The target, a thiosulfate:glutathione sulfurtransferase-like protein from Percomorphaceae: MMLSSVLARNFCQVSAVLRRTTFESACRTITTSSPKYGDNEVTYLQLKTMLSKHDIQLFDVRNPDEYQAGHISDAVNIPLGKLEESLKLSPEHFEQKFKVKAPGKDDDNIVFQCKSGNRSLKALGIAYQLGFSRARHYKGGYTEWVEKKGK

The starting design, a 65-residue minibinder: MSPRERRKRMLLRILKPVLEASDRVDEMMRRNRAAGGDPAMRAMLDMMEREHNEMITMIYRLLRQ

Predicted structure:
């Protein structure tokens, strides 16, 4: 209980400092001249296009029971809690485990997806830390995919 | 090392503690639900989650520039 209070204060202090500094920098560098969506995200239509061209490595970071209940076609399930260890596998072990080629660090067609964008946002951070610098995420997630009747 | 590579390394250094703080907010959210889901605590944790997600998103945009 007391340890949780100390950790909460430390979170607030770190978050306030990072938010203030990072937010000011981002505001000065964000352009507003284009209706272009963020470079780290894919839209529903972009995802459909990538899927139709089979030019995508799509990773569903939801729990296996969520995936089995319904998922985007061609998505490979790597639950968020296992993502870091899975991306660290050798290409041979990755292919053995997931039955797809391991993503390359310079690939521009890596997309993470979850239910509604929160888990896939974190997945993207894990991927960036491991050097997958061109990875993106589908922010709308499976919820948007079902709503728009995608397949 | 190029200025672009130096900037990228700095942004990744900033990203790591933000991701760790986000994970701790998730843990507090789980604990709050297990303890009965106090609405005032839930509202505060939801706001912290949104703020962290905004920071993470901004860092990603900077990483791709």
């Amino acid at each position: 209980m007391m340890l949780s209070s100390v950790l909460a204060r430390n979170f607030c202090q770190v978050s306030a400092v990072l938010r203030r500094t990072t937010f000011e920098s981002a505001c000065r560098t964000i352009t507003t001249s284009s209706p272009k969506y963020g470079d780290n995200e894919v839209t529903y239509l972009q995802l459909k296009t990538m899927l139709s061209k089979h030019d995508i490595q799509l990773f569903d970071v939801r729990n296996p029971d969520e995936y089995q209940a319904g998922h985007i076609s061609d998505a490979v399930n790597i639950p968020l809690g296992k993502l870091e260890e899975s991306l660290k596998l050798s290409p041979e072990h990755f292919e053995q485990k997931f039955k797809v080629k391991a993503p390359g660090k310079d690939d521009d067609n890596i997309v993470f997806q979850c239910k509604s964008g929160n888990r896939s946002l974190k997945a993207l951070g894990i991927a960036y830390q491991l050097g997958f610098s061109r990875a993106r995420h589908y922010k709308g997630g499976y919820t948007e995919w079902v709503e728009k009747k995608g397949k | 090392m190029s200025p672009r590579e130096r900037r990228k390394r700095m942004l990744l250094r900033i990203l790591k503690p933000v991701l760790e703080a986000s994970d701790r907010v998730d843990e507090m959210m789980r604990r709050n639900r297990a303890a009965g889901g106090d609405p005032a605590m839930r509202a505060m944790l939801d706001m912290m989650e949104r703020e962290h997600n905004e920071m993470i998103t901004m860092i990603y945009r900077l990483l791709r520039q």

The binder sets two helices mainly against the target helix running from Asn118 to Gln129. On the binder's first helix, Leu12 and Leu19 rest on target Tyr128 and Gly125, while Ser22, Asp23 and Asp26 make polar contacts with target Lys122. On its second, Asn53 and Ile56 meet target Leu121, Tyr60 lies among target Asn40, Leu121, Leu124, Gly125 and Tyr128, and Arg64 hydrogen-bonds to target loops. All structures and effects on binding here are computed from predictions of the interface, and none is measured.

Each candidate carries one or two swaps and is compared with the parent sequence, the best design up to that point.

Val18Thr+Leu62Ile scores about level with the parent sequence, which stays in place. Binder position 18 trades target Leu18 for Val14, and Ile62 reaches target Phe23, Ala26 and Ile30, where leucine had no consistent partner. Binder Leu63 leaves target Tyr128, so gains and losses may cancel.

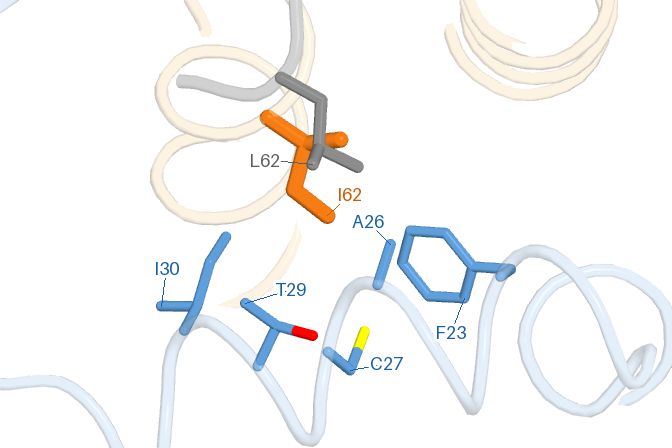
Leu62Ile near target Phe23, Ala26 and Ile30, with the old side chain gray, the new one orange and target residues blue. The close-ups each come from a single predicted structure, whose polar contacts are dashed; the text counts only contacts that most of the models share.

Ile56Met is predicted to bind far worse. The binder's isoleucine sits against target Leu121, and with methionine the complex cannot be placed reliably. A flexible chain may fit less well than a compact, branched one in this version of the binder, though no contacts are available to check that.

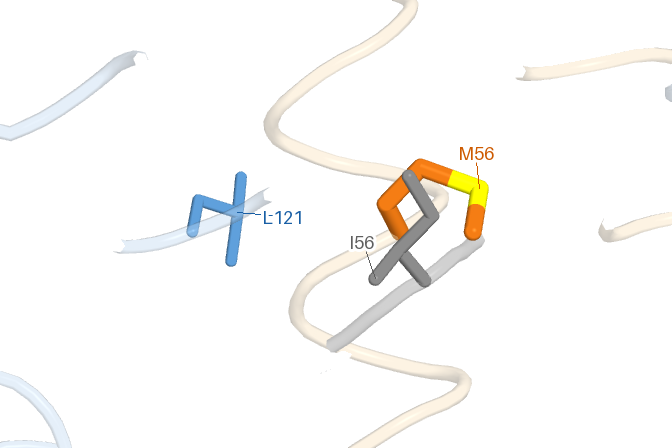
Ile56Met beside target Leu121.

Leu12Phe+Ile59Met is inferior by the score and yields no dependable binding arrangement. In the parent sequence, Leu12 lies on target Tyr128 and makes a backbone hydrogen bond to target Gln129, while Ile59 has no regular contact. An aromatic ring might crowd the first site, but either swap could be responsible.

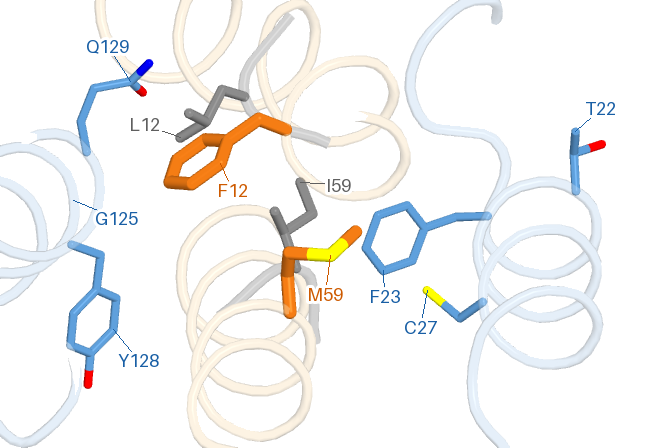
Leu12Phe+Ile59Met with target Phe23, Cys27, Tyr128 and Gln129.

With Leu12Ile+Leu15Phe, the modelled interface deteriorates sharply, and the binder's position becomes uncertain. Isoleucine moves the branch point of the side chain that meets target Tyr128, and phenylalanine adds bulk where binder Leu15 only grazes target Gly125 and Gln129. Both candidates altering Leu12 fare poorly, though neither tests it alone.

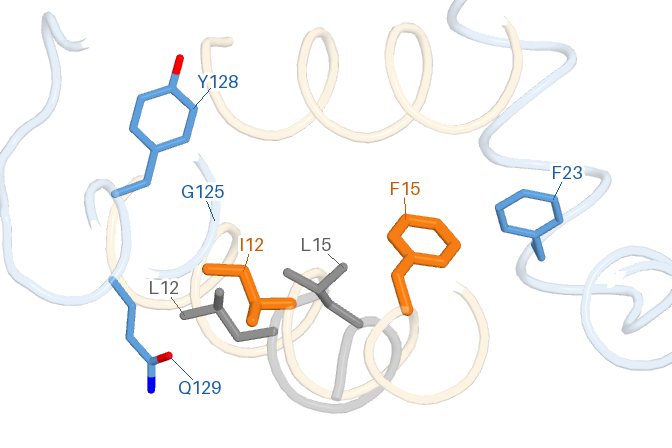
Leu12Ile+Leu15Phe with target Gly125, Tyr128 and Gln129.

Asp23Asn+Arg61Pro is predicted to improve binding and becomes the parent sequence. Binder position 23 gives up its salt bridge to target Lys122. Near the end of the second helix, Arg61 only brushed target Gly38 and Asn40, whereas Pro61 nestles against target Pro35, Lys36 and Tyr37. The binder also shifts, bringing its Leu11 and Ile14 onto target Cys27. The rigid, nonpolar proline ring plausibly suits this loop, but the two swaps share the credit.

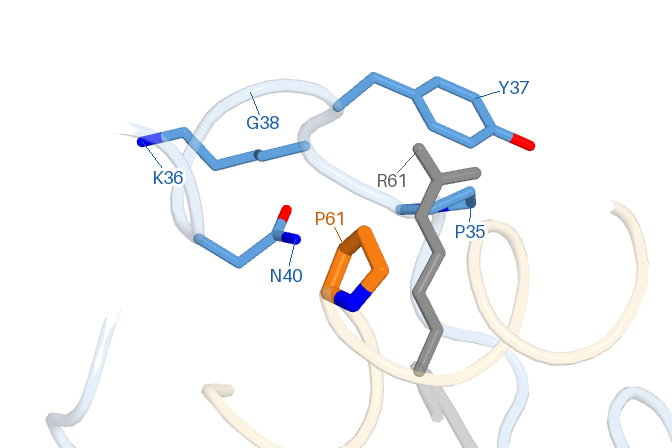
Arg61Pro beside the target loop containing Pro35, Lys36 and Tyr37.

Pro17Ile scores below the parent sequence. The proline, in the binder's first helix, has no lasting contact, and isoleucine merely skims target Leu18. Elsewhere, binder Leu12 loses its packing on target Tyr128 and Gln129, and binder Ile59 leaves target Cys27. Proline tends to bend a helix, so it may help position these other residues.

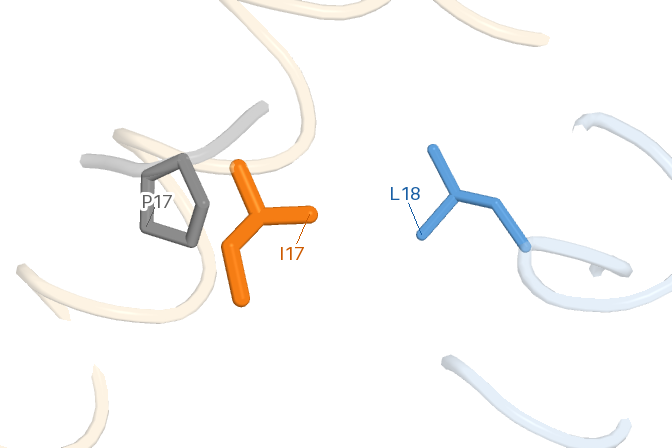
Pro17Ile near target Leu18.

Arg7Tyr+Leu62Ala is predicted to impair binding. Binder Arg7 lies along target Ile30 and Thr31; tyrosine keeps Ile30 and adds a hydrogen bond to the backbone of target Ala26. Alanine, however, retains none of binder Leu62's contacts with target Cys27, Thr31 and Pro35. The binder moves, and its Met10 and Leu11 come off target Ile30. The lost nonpolar packing may outweigh the new bond.

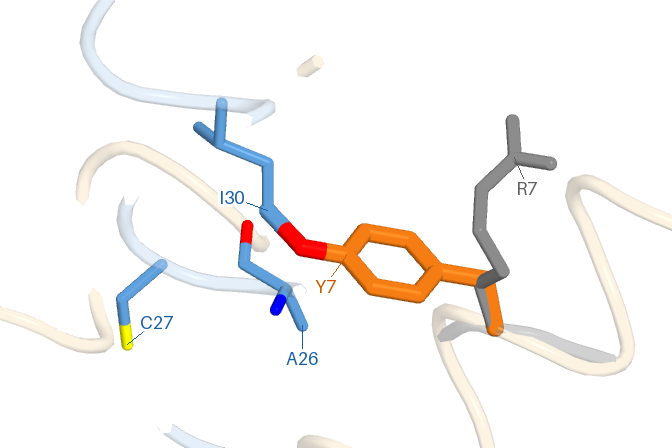
Arg7Tyr with target Ala26, Cys27 and Ile30, the old binder superposed on the new pose.

Leu11Tyr+Ile59Leu is far inferior by the score, with no trustworthy placement of the binder. Both original residues touch target Cys27, with Leu11 also covering target Ile30 and Ile59 covering target Phe23. This hydrophobic patch may not accommodate a larger ring with a polar tip, a differently branched side chain, or the two together.

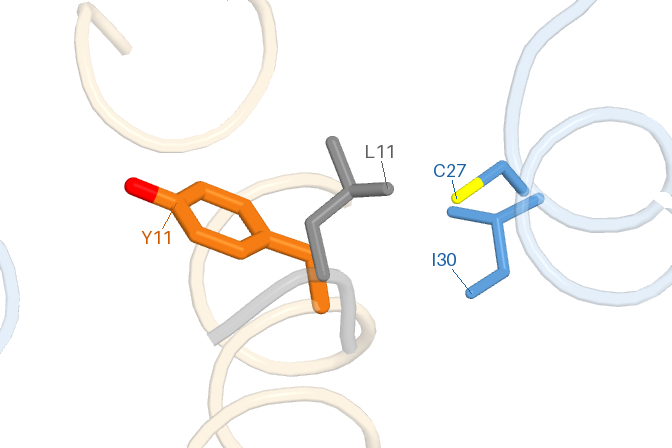
Leu11Tyr by target Cys27 and Ile30, overlaid on the earlier design's pose.

Pro61Ala+Arg64Leu is predicted to bind much worse, and the complex is left unresolved. Alanine removes the ring that meets target Pro35, Lys36 and Tyr37. Binder Arg64 hydrogen-bonds to the backbone of target Asp39, Arg134 and Ala135, which a leucine side chain cannot do. Removing its positive charge from beside target Arg136 does not appear to make up for the paired changes.

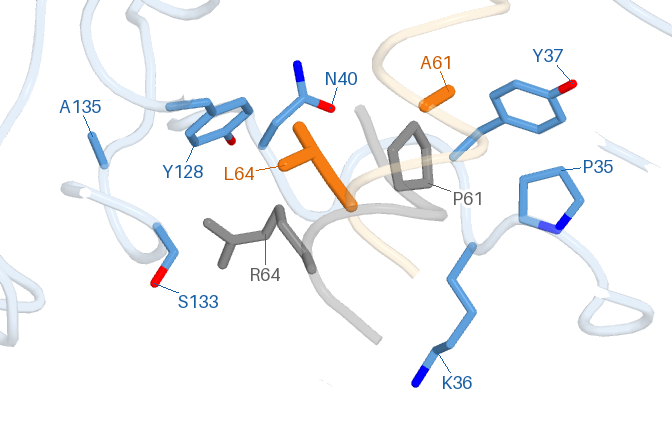
Pro61Ala+Arg64Leu among target Pro35, Lys36, Tyr37, Asn40 and Ala135, overlaid on the earlier design's pose.

With Thr57Glu, the modelled interface improves, and this swap is carried forward. Threonine, on the binder's second helix, hardly reaches target Tyr37 and Leu121, while glutamate packs against both. Binder Ile59 also gains target Tyr128 as it loses Cys27. The benefit comes despite the nearby negative charge of target Glu41, which suggests that the longer side chain's reach is what helps.

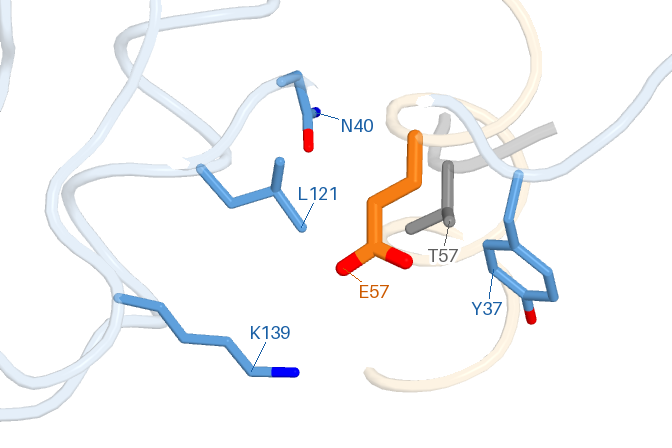
Thr57Glu with target Tyr37, Asn40, Leu121 and Lys139.

Leu19Gln is predicted to bind worse. Binder Leu19 covers target Gly125 and Gln129, but glutamine keeps only a faint touch on Gly125, and binder Leu15 slips off target Tyr128. Glycine has no side chain and leaves an open spot on the target helix, which leucine probably fills better than a slender, polar amide.

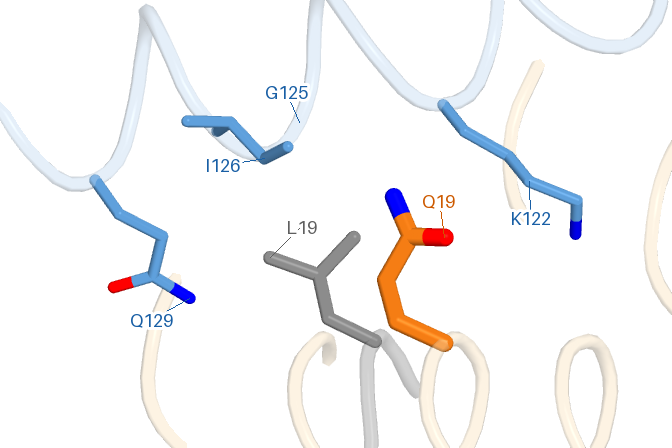
Leu19Gln facing target Lys122, Gly125, Ile126 and Gln129.

Asn23Lys+Leu62Val scores far below the parent sequence and gives no credible bound model. Binder Asn23 has no stable contact here, but lysine would bring a positive charge toward target Lys122. Valine shortens the binder side chain resting on target Cys27 and Pro35. Repulsion and lost packing are both plausible causes.

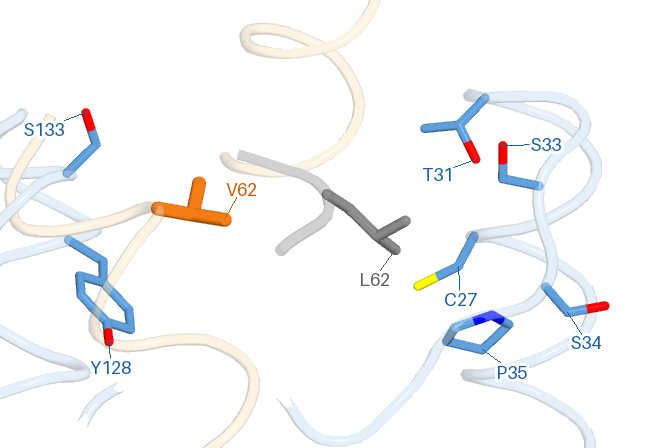
Leu62Val near target Cys27, Thr31 and Pro35, overlaid on the earlier design's pose.

Ile56Met+Glu57Arg is predicted to bind far better, and the pair enters the parent sequence. Both binder positions contact target Leu121 before and after, while Arg57 gives up target Tyr37 and sits near the like charge of target Lys139. These local contacts do little to explain the gain. The binder shifts, however, setting its Glu51 against target Ala16 and Arg20 and restoring Leu12's packing on target Gln129. Ile56Met alone was very unfavorable in the starting design, so its effect seems to depend on the surrounding sequence and pose.

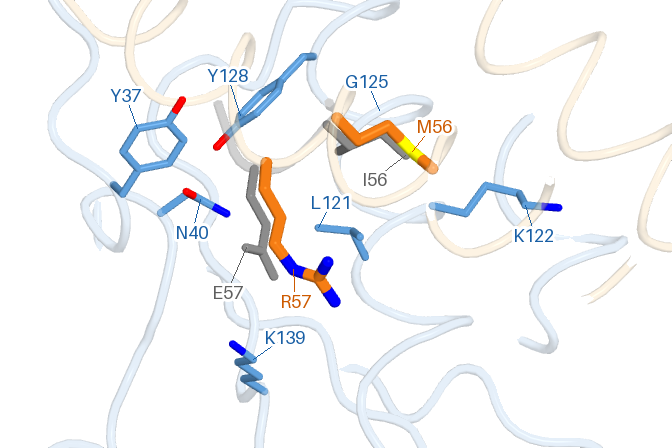
Ile56Met+Glu57Arg with target Tyr37, Leu121 and Lys139.

Lys16Pro+Arg57Ser is predicted to impair binding severely. Binder Pro16 presses on target Gln129, which lysine scarcely met, but Ser57 has only glancing contact with target Leu121 and Tyr37. The pose changes, and binder Arg7 and Met10 leave target Ile30. Serine may be too short, as threonine seemed to be, though a second proline next to binder Pro17 could also distort the first helix.

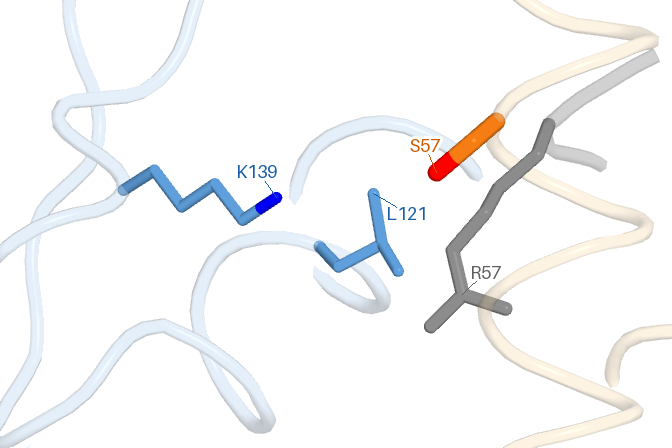
Arg57Ser with target Leu121 and Lys139.

Ala43Leu+Arg57Glu leaves predicted binding essentially unchanged, and the parent sequence is kept. Binder Leu43 just grazes target Arg9, where alanine had no regular contact. Glu57 stays on target Leu121 and turns the like-charge encounter with target Lys139 into a salt bridge, while binder Asn23 loses a hydrogen bond to target Lys122. That opposite charges fare similarly at position 57 supports the idea that length counts for more there.

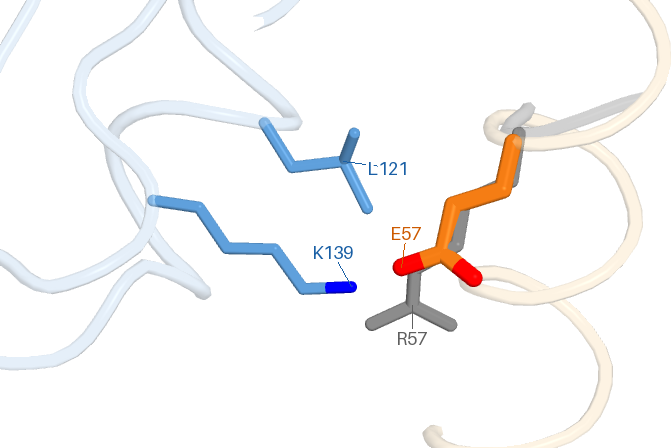
Arg57Glu with target Leu121 and Lys139.

Asn23Glu is predicted to bind far worse. In this parent sequence, binder Asn23 hydrogen-bonds to target Lys122. Glutamate might be expected to form a salt bridge, yet it finds no steady partner. The binder is displaced, with its Met10 leaving target Ile30 and its Leu11 leaving target Cys27. Since the lysine candidate also did badly, a long side chain may fit poorly here whatever its charge.

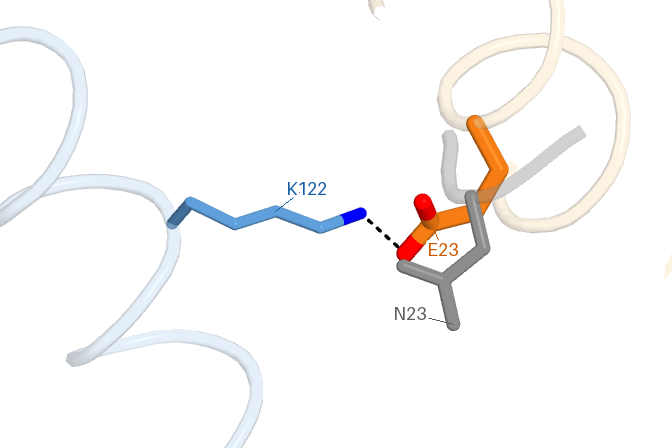
Asn23Glu beside target Lys122.

With Ala40Ser+Tyr60Asp, the modelled interface deteriorates greatly, and no convincing pose remains. Binder Ala40 touches only target Ser5. Binder Tyr60 packs among target Asn40, Leu121, Leu124, Gly125 and Tyr128 and hydrogen-bonds to the backbone of Leu121 and Gly125. A short, charged aspartate in that largely nonpolar space is the likelier cause, although it is not tested separately.

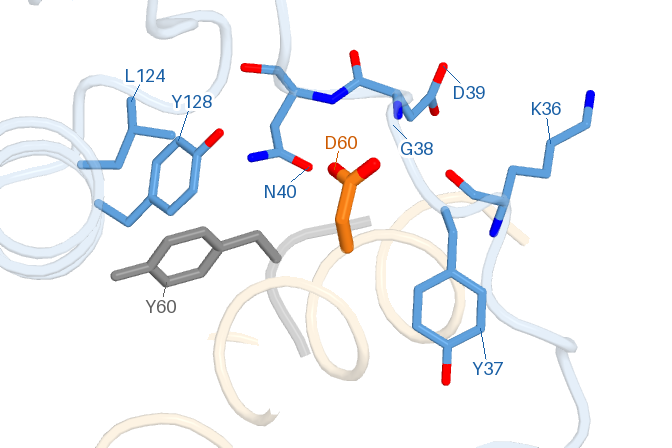
Tyr60Asp near target Asn40, Leu124 and Tyr128, overlaid on the earlier design's pose.

Leu19Val+Ala21Lys is much inferior by the score, leaving the binder without a well-defined position. Valine is nonpolar but may fall short of target Gly125 and Gln129, which leucine reaches. Binder Ala21 lightly touches target Arg19, so lysine there could add crowding and repulsion. The two effects cannot be separated.

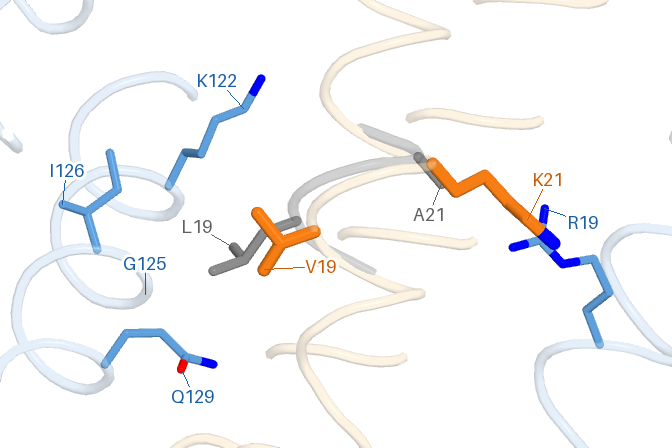
Leu19Val+Ala21Lys with target Arg19, Gly125 and Gln129, overlaid on the earlier design's pose.

The best design overall carries Asp23Asn+Ile56Met+Thr57Arg+Arg61Pro. It is predicted to bind far better than the starting design, and its interface is modelled with confidence.

The final sequence: MSPRERRKRMLLRILKPVLEASNRVDEMMRRNRAAGGDPAMRAMLDMMEREHNEMMRMIYPLLRQ

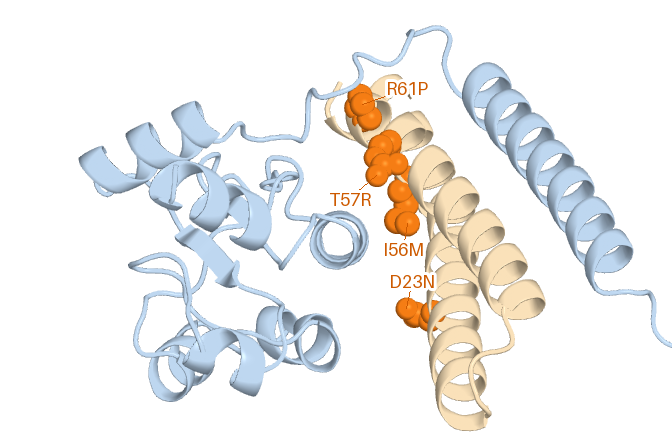
The whole final complex, with the target pale blue, the binder pale orange and side chains that differ from the start as orange spheres.

The predictions favor a binder that covers two nonpolar surfaces on this target. Along the helix from target Leu121 to Gln129, they favor Tyr60 as an aromatic anchor, leucines at binder positions 12 and 19, and a long side chain at 57, where arginine and glutamate both serve. Methionine at 56 works in the final setting but not in the starting one. On the patch formed by target Phe23, Cys27 and Ile30, the binder uses Met10, Leu11, Ile14, Ile59 and Leu62.

Around these surfaces, the preferred model has short polar side chains at binder positions 22, 23 and 26 facing target Lys122, and binder Glu51 paired with target Arg20. Binder Pro61 fits against the loop at target Pro35 and Lys36, and binder Arg64 bonds to the backbone of target Asp39, Arg134 and Ala135.

Single swaps argue against glutamine at binder position 19, glutamate at 23 and replacing Pro17 with isoleucine. Paired swaps warn, less conclusively, against aromatic bulk at 11, 12 or 15, smaller side chains at 19, 57, 60 or 62, and giving up Pro61 and Arg64. Throughout, the predictions reward side chains of fitting length and shape more consistently than an added salt bridge.